# Designing a minibinder for a Streptomyces CGNR zinc finger

Target, a CGNR zinc finger from Streptomyces (possibly one domain of the protein): MSEARRRGGAEAWARWAVATGLLTAERVDALLRAETADSTPSDAAIAALIDFRAALWPVLDALVDDHEPPAGEWEALRRNMVLAREAAVLPPAFPLRWQPGTDHLDDLRHALALRTEDLLSGDGLGRVRRCEGPGCGWFFLDRSRSGTRRWCSSQDCDNRDRARRHYSRARQRG

Starting binder, 73 residues: NSEKIIKALERLLEEVPKSGFEIDRFMFLILQMEYGITKSQGKKMKELIEKFKKGEISKEEALSEFKKFLRSQ

Co-folded model of the target and the binder:
């Protein structure tokens, strides 16, 4: 299933873009309808998307770990943001929001690059966290009211209390 | 906010059968840029989506369980 999805490429990744909110279902349907019998341009667009996603992991790890991002992946990020912005459209509305505008599968990578730029340019980067659970590793925005690393550090003690409160709350639910 | 988060899960469940896509660790960061989900909400969403993909629960069951989870917050 996973290998077939990767090999079949375009539809799976376009639907991934819908599921994540990067593109609308209408936009993805239009991109897929524009596919031709020659799959070479679509394969290249999907490979570029995969390569860009792979470069993002070390950049986000560096953000979370408060380290300088590795130079090669930083350059890949910069390049993809420039390419996406050059190809983008800017609707005449406020606030400004650049949108992908090539009308082919490169828009998957460009949409990701534009939204990643929004994230990395915005407030609250100190709230990006990585789950440290065994085998997890996913990234999230910690929107807790404390918003401090001390809240995360004190969670070992709070974890014992939270587990007890959760257990008690579960017994009381009707 | 709760309504937006429930709608986000519903959309994800609707797209899984169309694409066969895999939930990965970057997907929740994108969702949080768009919908503002908490860490515990994201973990619950991942659990429910995985059960749905395995055929262990229906879309309707996943949404019902998620609504119960949100009320227990």
């Amino acid at each position: 299933m996973s290998e077939a999805r990767r090999r079949g490429g375009a539809e799976a990744w376009a639907r991934w873009a819908v599921a994540t909110g990067l593109l609308t279902a209408e936009r993805v349907d239009a991109l897929l309808r524009a596919e031709t019998a020659d799959s070479t341009p679509s394969d290249a667009a999907i490979a570029a998307l995969i390569d860009f996603r792979a470069a993002l992991w070390p950049v986000l790890d560096a953000l979370v770990d408060d380290h300088e991002p590795p130079a090669g992946e930083w350059e890949a990020l910069r390049r993809n943001m420039v390419l996406a912005r050059e190809a983008a459209v800017l609707p005449p509305a406020f606030p400004l929001r650049w949108q992908p505008g090539t009308d082919h599968l490169d828009d998957l990578r460009h949409a990701l690059a534009l939204r990643t730029e929004d994230l990395l340019s915005g407030d609250g980067l100190g709230r990006v966290r990585r789950c440290e659970g065994p085998g997890c590793g996913w990234f999230f925005l910690d929107r807790s009211r404390s918003g401090t690393r001390r809240w995360c550090s004190s969670q070992d003690c709070d974890n014992r209390d939270r587990a007890r409160r959760h257990y008690s709350r579960a017994r009381q639910r009707g | 906010n709760s309504e937006k988060i429930i709608k986000a899960l519903e959309r994800l469940l609707e797209e899984v059968p169309k694409s066969g896509f895999e939930i990965d660790r970057f997907m929740f960061l994108i969702l949080q840029m768009e919908y503002g989900i908490t860490k515990s909400q994201g973990k619950k969403m991942k659990e429910l989506i995985e059960k749905f993909k395995k055929g262990e629960i229906s879309k309707e069951e996943a949404l019902s369980e998620f609504k119960k989870f949100l009320r227990s917050q």

The target site combines helices, which carry R15, W16, W57, D61, R115 and L119, with a strand running from G137 to L141 and nearby loops. All structures and binding effects described here are computed, not measured. Each round makes one or more swaps in the template, the best binder so far.

## Round 1

Problem: What does S72T, in the binder's fourth helix, do?

Solution: S72T leaves predicted binding about the same. Neither serine nor threonine keeps in contact with the target, so the extra methyl group probably has little to act on. The template is unchanged.

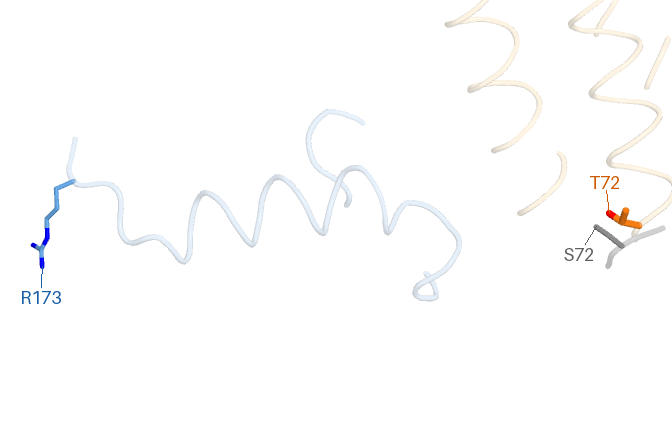
S72T and target R173, with the old side chain in gray, the new one in orange and the target in blue. Here and below, any dashes link polar atoms that lie close in one sampled model; the description keeps to bonds found in a majority of the models.

## Round 2

Problem: How does K18N, in the binder's first helix, fare?

Solution: With K18N, the modelled interaction is essentially unchanged. The lysine lies near target R15, another positive charge, while asparagine makes no lasting contact. Removing that possible repulsion brings no evident benefit, and the template keeps K18.

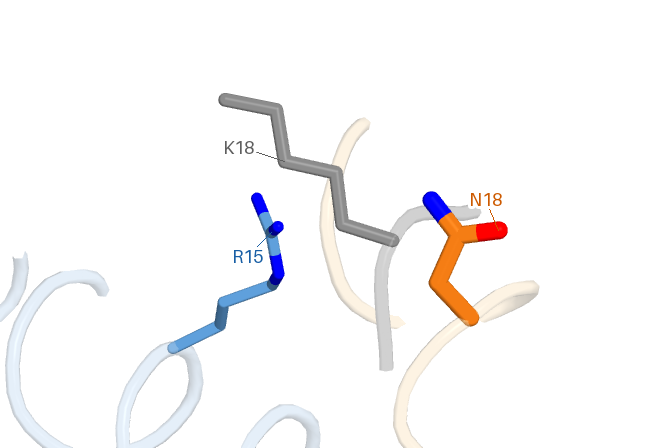
K18N beside target R15.

## Round 3

Problem: What follows from L12I/D24E/Q32L, spanning the binder's first two helices and the loop between them?

Solution: Predicted binding is weaker with L12I/D24E/Q32L. In the template, L12 touches target A19, D24 forms a salt bridge with target R53, and Q32 hydrogen-bonds to the backbone of target L141. A leucine side chain cannot make that hydrogen bond, but the variant cannot be placed reliably and no single swap can be blamed. All three are dropped.

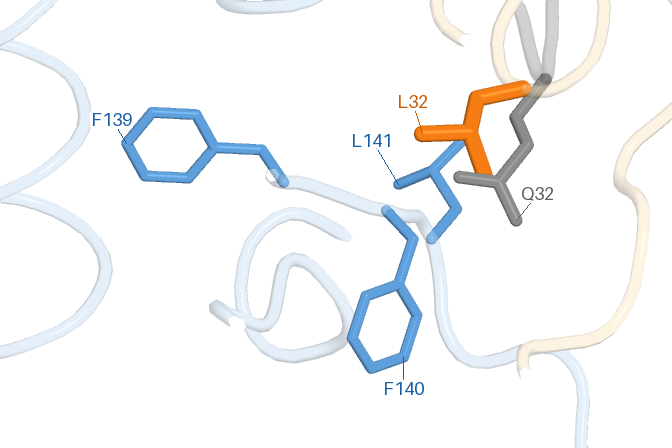
Q32L, overlaid on the template's pose, with target F139, F140 and L141.

## Round 4

Problem: E34D shortens an acidic side chain in the binder's second helix. What happens?

Solution: E34D is expected to enhance affinity greatly. Glutamate pairs with target R97, whereas aspartate forms its salt bridge with target R115. The binder also shifts, and its D24 gains a hydrogen bond to target W16. The shorter acid plausibly allows a better overall fit. This variant becomes the template.

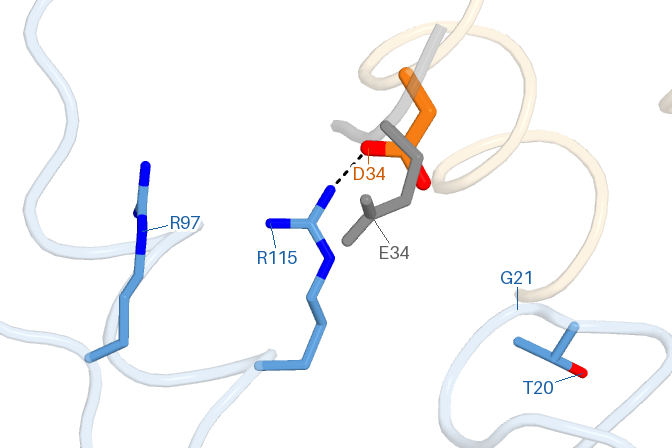
E34D with target T20, G21, R97 and R115.

## Round 5

Problem: What is the effect of R11Y/F26T/K39M, one swap in each of the binder's first three helices?

Solution: The modelled interaction gets much weaker with R11Y/F26T/K39M. Tyrosine loses the arginine's hydrogen bonds to the backbone of target V18 and A19. Threonine only grazes the target, where phenylalanine rests against its W16, T20, W57 and L112. Methionine meets target F140 in place of C136 and C152, and the binder shifts. The first two losses are plausible causes, though neither is isolated. The template stands.

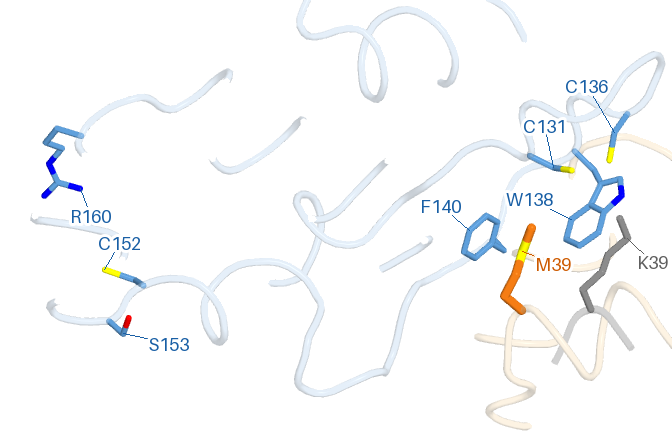
K39M among target residues including C136, F140, C152 and R160.

## Round 6

Problem: How does S19L, in the binder's first helix, affect the complex?

Solution: S19L makes predicted binding far weaker. Serine touches target R15, and leucine reaches W16 as well. Elsewhere, binder F26 loses contact with target T20. The larger side chain may disturb the close approach of the two proteins, so an added contact need not be a gain. Serine stays.

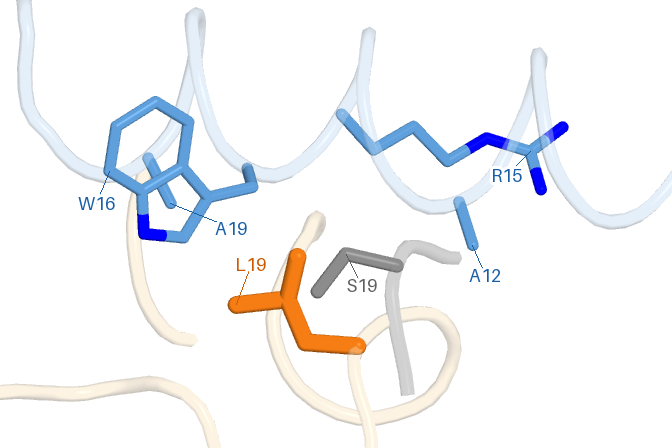
S19L with target A12, R15, W16 and A19.

## Round 7

Problem: What comes of E15G, in the same binder helix?

Solution: E15G is expected to reduce affinity sharply. Glutamate forms a salt bridge with target R15 and lies against V18 and A19, while glycine merely brushes the surface. The binder moves, and its R11 loses its hydrogen bonds to the target backbone. Both the lost contacts and glycine's poor helix propensity may contribute. The swap is discarded.

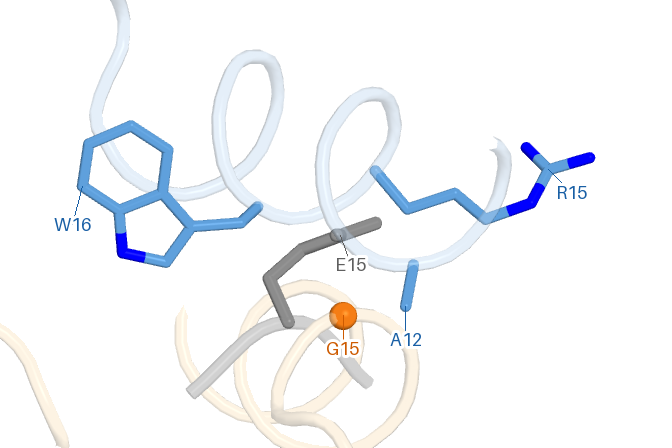
E15G, with the old binder overlaid on the new pose, near target A12, R15 and W16.

## Round 8

Problem: R25K exchanges one basic residue for another in the loop before the binder's second helix. What is the result?

Solution: Expected affinity hardly changes with R25K. Lysine lacks the arginine's salt bridge to target D61 and its hydrogen bond to the G137 backbone, but lies along target W57, W138 and F139. Contact with these aromatic residues may be enough. The template retains R25.

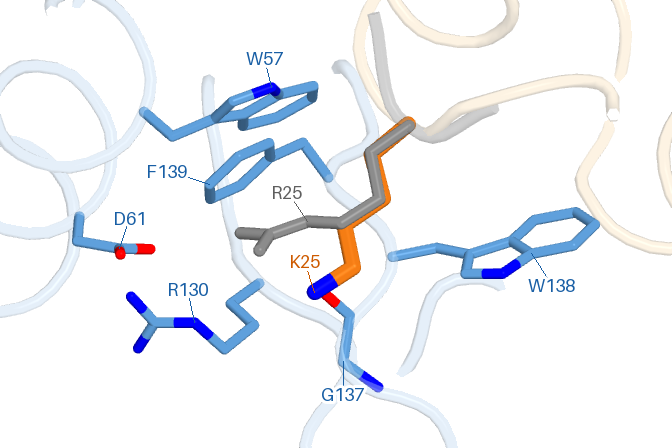
R25K with target W57, D61, R130 and G137 to F139.

## Round 9

Problem: How does the binder respond to S19W/F28V/T38N?

Solution: Predicted binding is much weaker for S19W/F28V/T38N. Tryptophan still touches target R15, and valine, in the second helix, still touches target W138. The loop asparagine meets target W151, where threonine only skims S153. Bulk at binder position 19 is a suspect, given round 6, but the effects cannot be separated. None is carried forward.

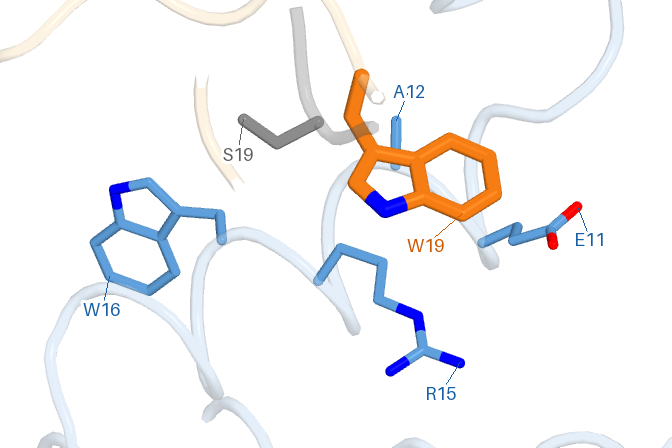
S19W with target E11, A12, R15 and W16.

## Round 10

Problem: What does F21G do in the loop after the binder's first helix?

Solution: With F21G, the modelled interaction gets stronger. Phenylalanine contacts target A12, W13 and W16, while glycine has no persistent partner. Meanwhile, binder S19 gains contact with target W16, and binder F28 with target F140. Removing the ring, or freeing the backbone, may let neighboring residues settle more favorably. F21G joins the template.

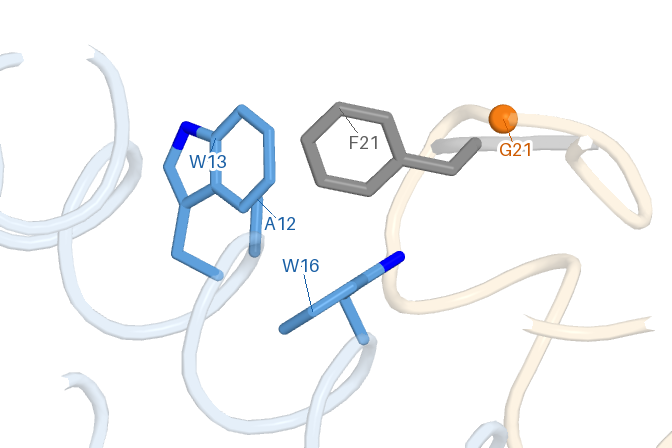
F21G beside target A12, W13 and W16.

## Round 11

Problem: Q73E adds a negative charge at the binder's C-terminus. What follows?

Solution: Q73E has no clear effect on predicted binding. Neither residue engages the target consistently, so the charge probably finds no partner. The template stays as it is.

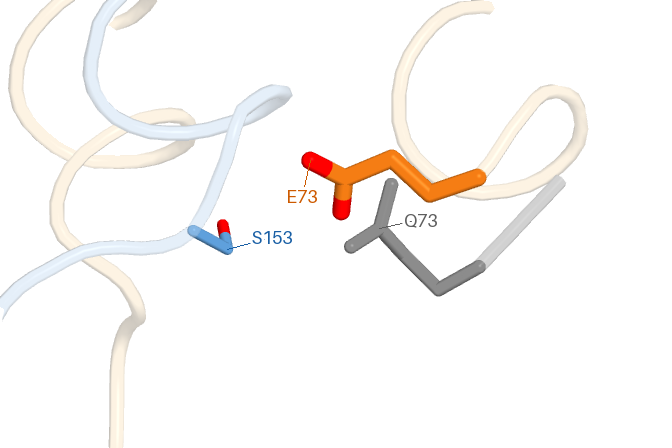
Q73E with target S153.

## Round 12

Problem: What happens when R25Q puts a neutral side chain in the binder's loop?

Solution: The modelled interaction holds about level with R25Q. Like lysine, glutamine contacts target W57, W138 and F139 without the arginine's bonds to D61 and G137. It also removes a positive charge near target R130. A charge here therefore seems dispensable, but with no gain the template keeps R25.

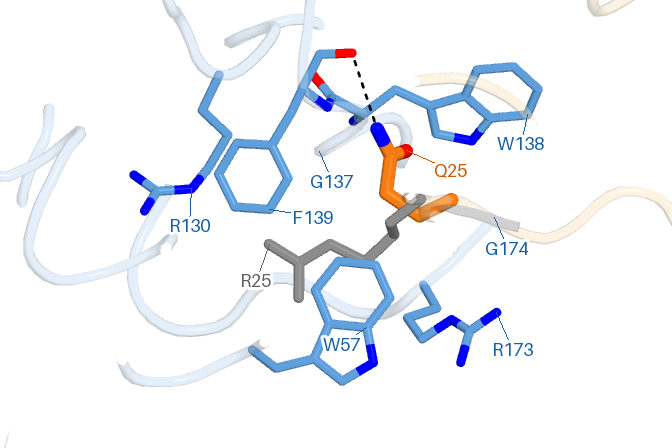
R25Q among target residues including W57, R130, W138 and F139.

## Round 13

Problem: How does K39L, in the binder's third helix, turn out?

Solution: K39L leaves expected affinity much as it is. Lysine contacts target C131 and F140, and leucine contacts F140 and W151. Either hydrocarbon chain appears adequate beside these rings. The swap is not adopted.

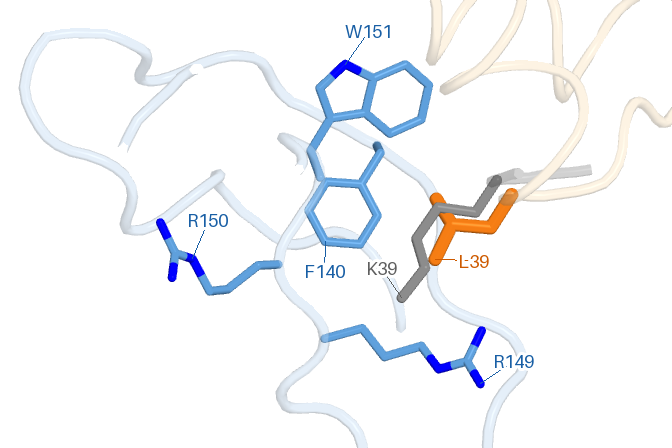
K39L, with the old binder overlaid on the new pose, near target F140, R149, R150 and W151.

## Round 14

Problem: What does an acidic residue do in the binder's first helix, with S19D?

Solution: A large drop in affinity is predicted for S19D. Serine sits against target R15 and W16, but the variant has no dependable placement, so its contacts cannot explain the result. Aspartate, leucine and tryptophan are all larger than serine, which suggests limited room. The template keeps S19.

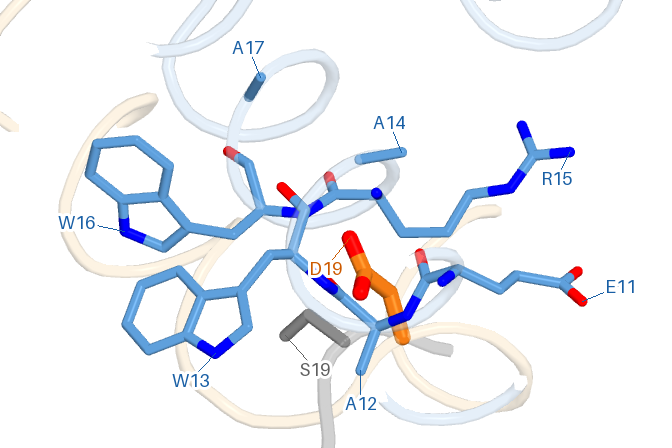
S19D, overlaid on the template's pose, with target E11 to A17.

## Round 15

Problem: What is the outcome of F26L/M33Q/K53L, in the binder's second and third helices?

Solution: Predicted binding is stronger with F26L/M33Q/K53L. Binder L26 contacts target W57 and L60, where phenylalanine meets L56, W57 and L112. Binder Q33 keeps the methionine's contact with target L119, gives up L141, and adds hydrogen bonds to R115 and D118. Binder position 53 has no regular target contact before or after. The new hydrogen bonds and the leucine's fit are both plausible contributors, though neither is tested alone. All three swaps enter the template.

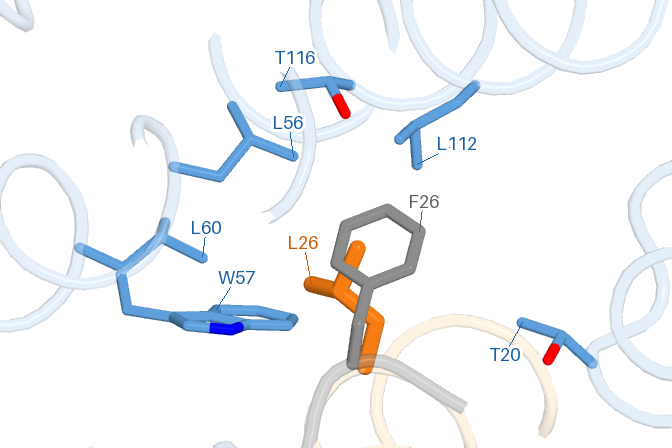
F26L with target T20, L56, W57, L60, L112 and T116.

## Round 16

Problem: P17A replaces a proline in the binder's first helix. What happens?

Solution: The modelled interaction gets far weaker with P17A. The contacts do not explain this: proline has no stable target partner, and the variant's position on the target is uncertain. Proline may shape the helix end that presents its neighbors. It remains in the template.

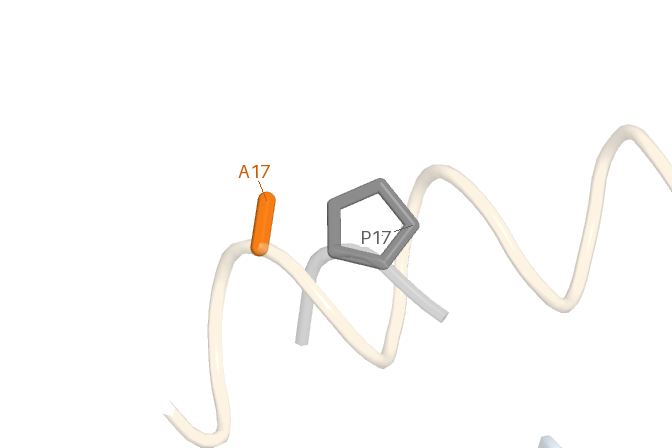
P17A, with no target residue close enough to draw.

## Round 17

Problem: What does Q73E do at the C-terminus of the current template?

Solution: Predicted binding is again about the same with Q73E. As in round 11, neither glutamine nor glutamate maintains a target contact. The template is unchanged.

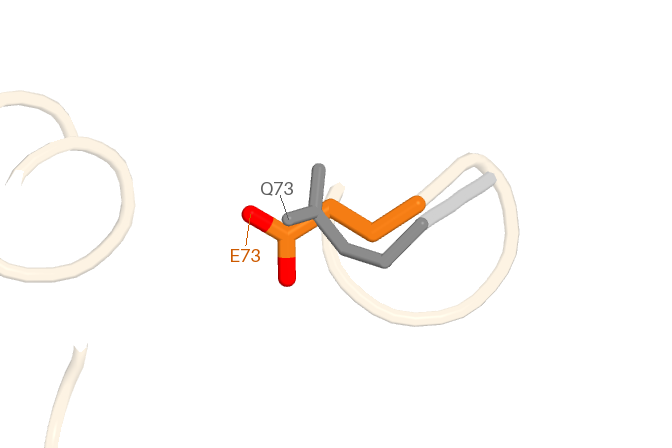
Q73E, with no target residue near enough to show.

## What this target wants

The best design carries F21G/F26L/M33Q/E34D/K53L, and its predicted binding is far stronger than that of the starting binder.

Its sequence: NSEKIIKALERLLEEVPKSGGEIDRLMFLILQQDYGITKSQGKKMKELIEKFLKGEISKEEALSEFKKFLRSQ

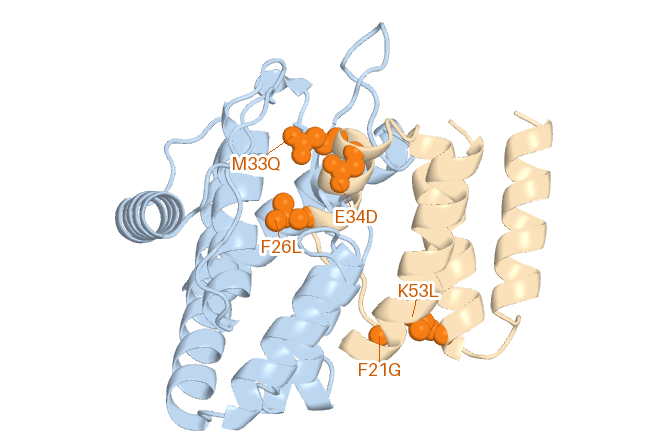
The final complex, with the target in pale blue, the binder in pale orange and side chains that differ from the start as orange spheres.

The predictions favor a short acid at binder position 34, paired with target R115, and glycine at binder position 21. Q33, which hydrogen-bonds to target R115 and D118, is favored as part of a group of swaps. Hydrophobic binder residues fill the center: L26 against target W57 and L60, F28 against W138 and W151, and L29 against L119 and F139 to L141.

Around them, the models favor keeping an acid at binder position 15 for target R15, a small serine at 19 and proline at 17. Binder R11, D24 and Q32 supply further polar bonds, though none is tested alone. Binder position 25 accepts arginine, lysine or glutamine, and positions 18, 39, 72 and 73 tolerate the single swaps tried.

The predictions argue against glycine at binder position 15, alanine at 17, and bulky or acidic residues at 19. Threonine at 26 is also suspect, but that evidence comes only from combined swaps.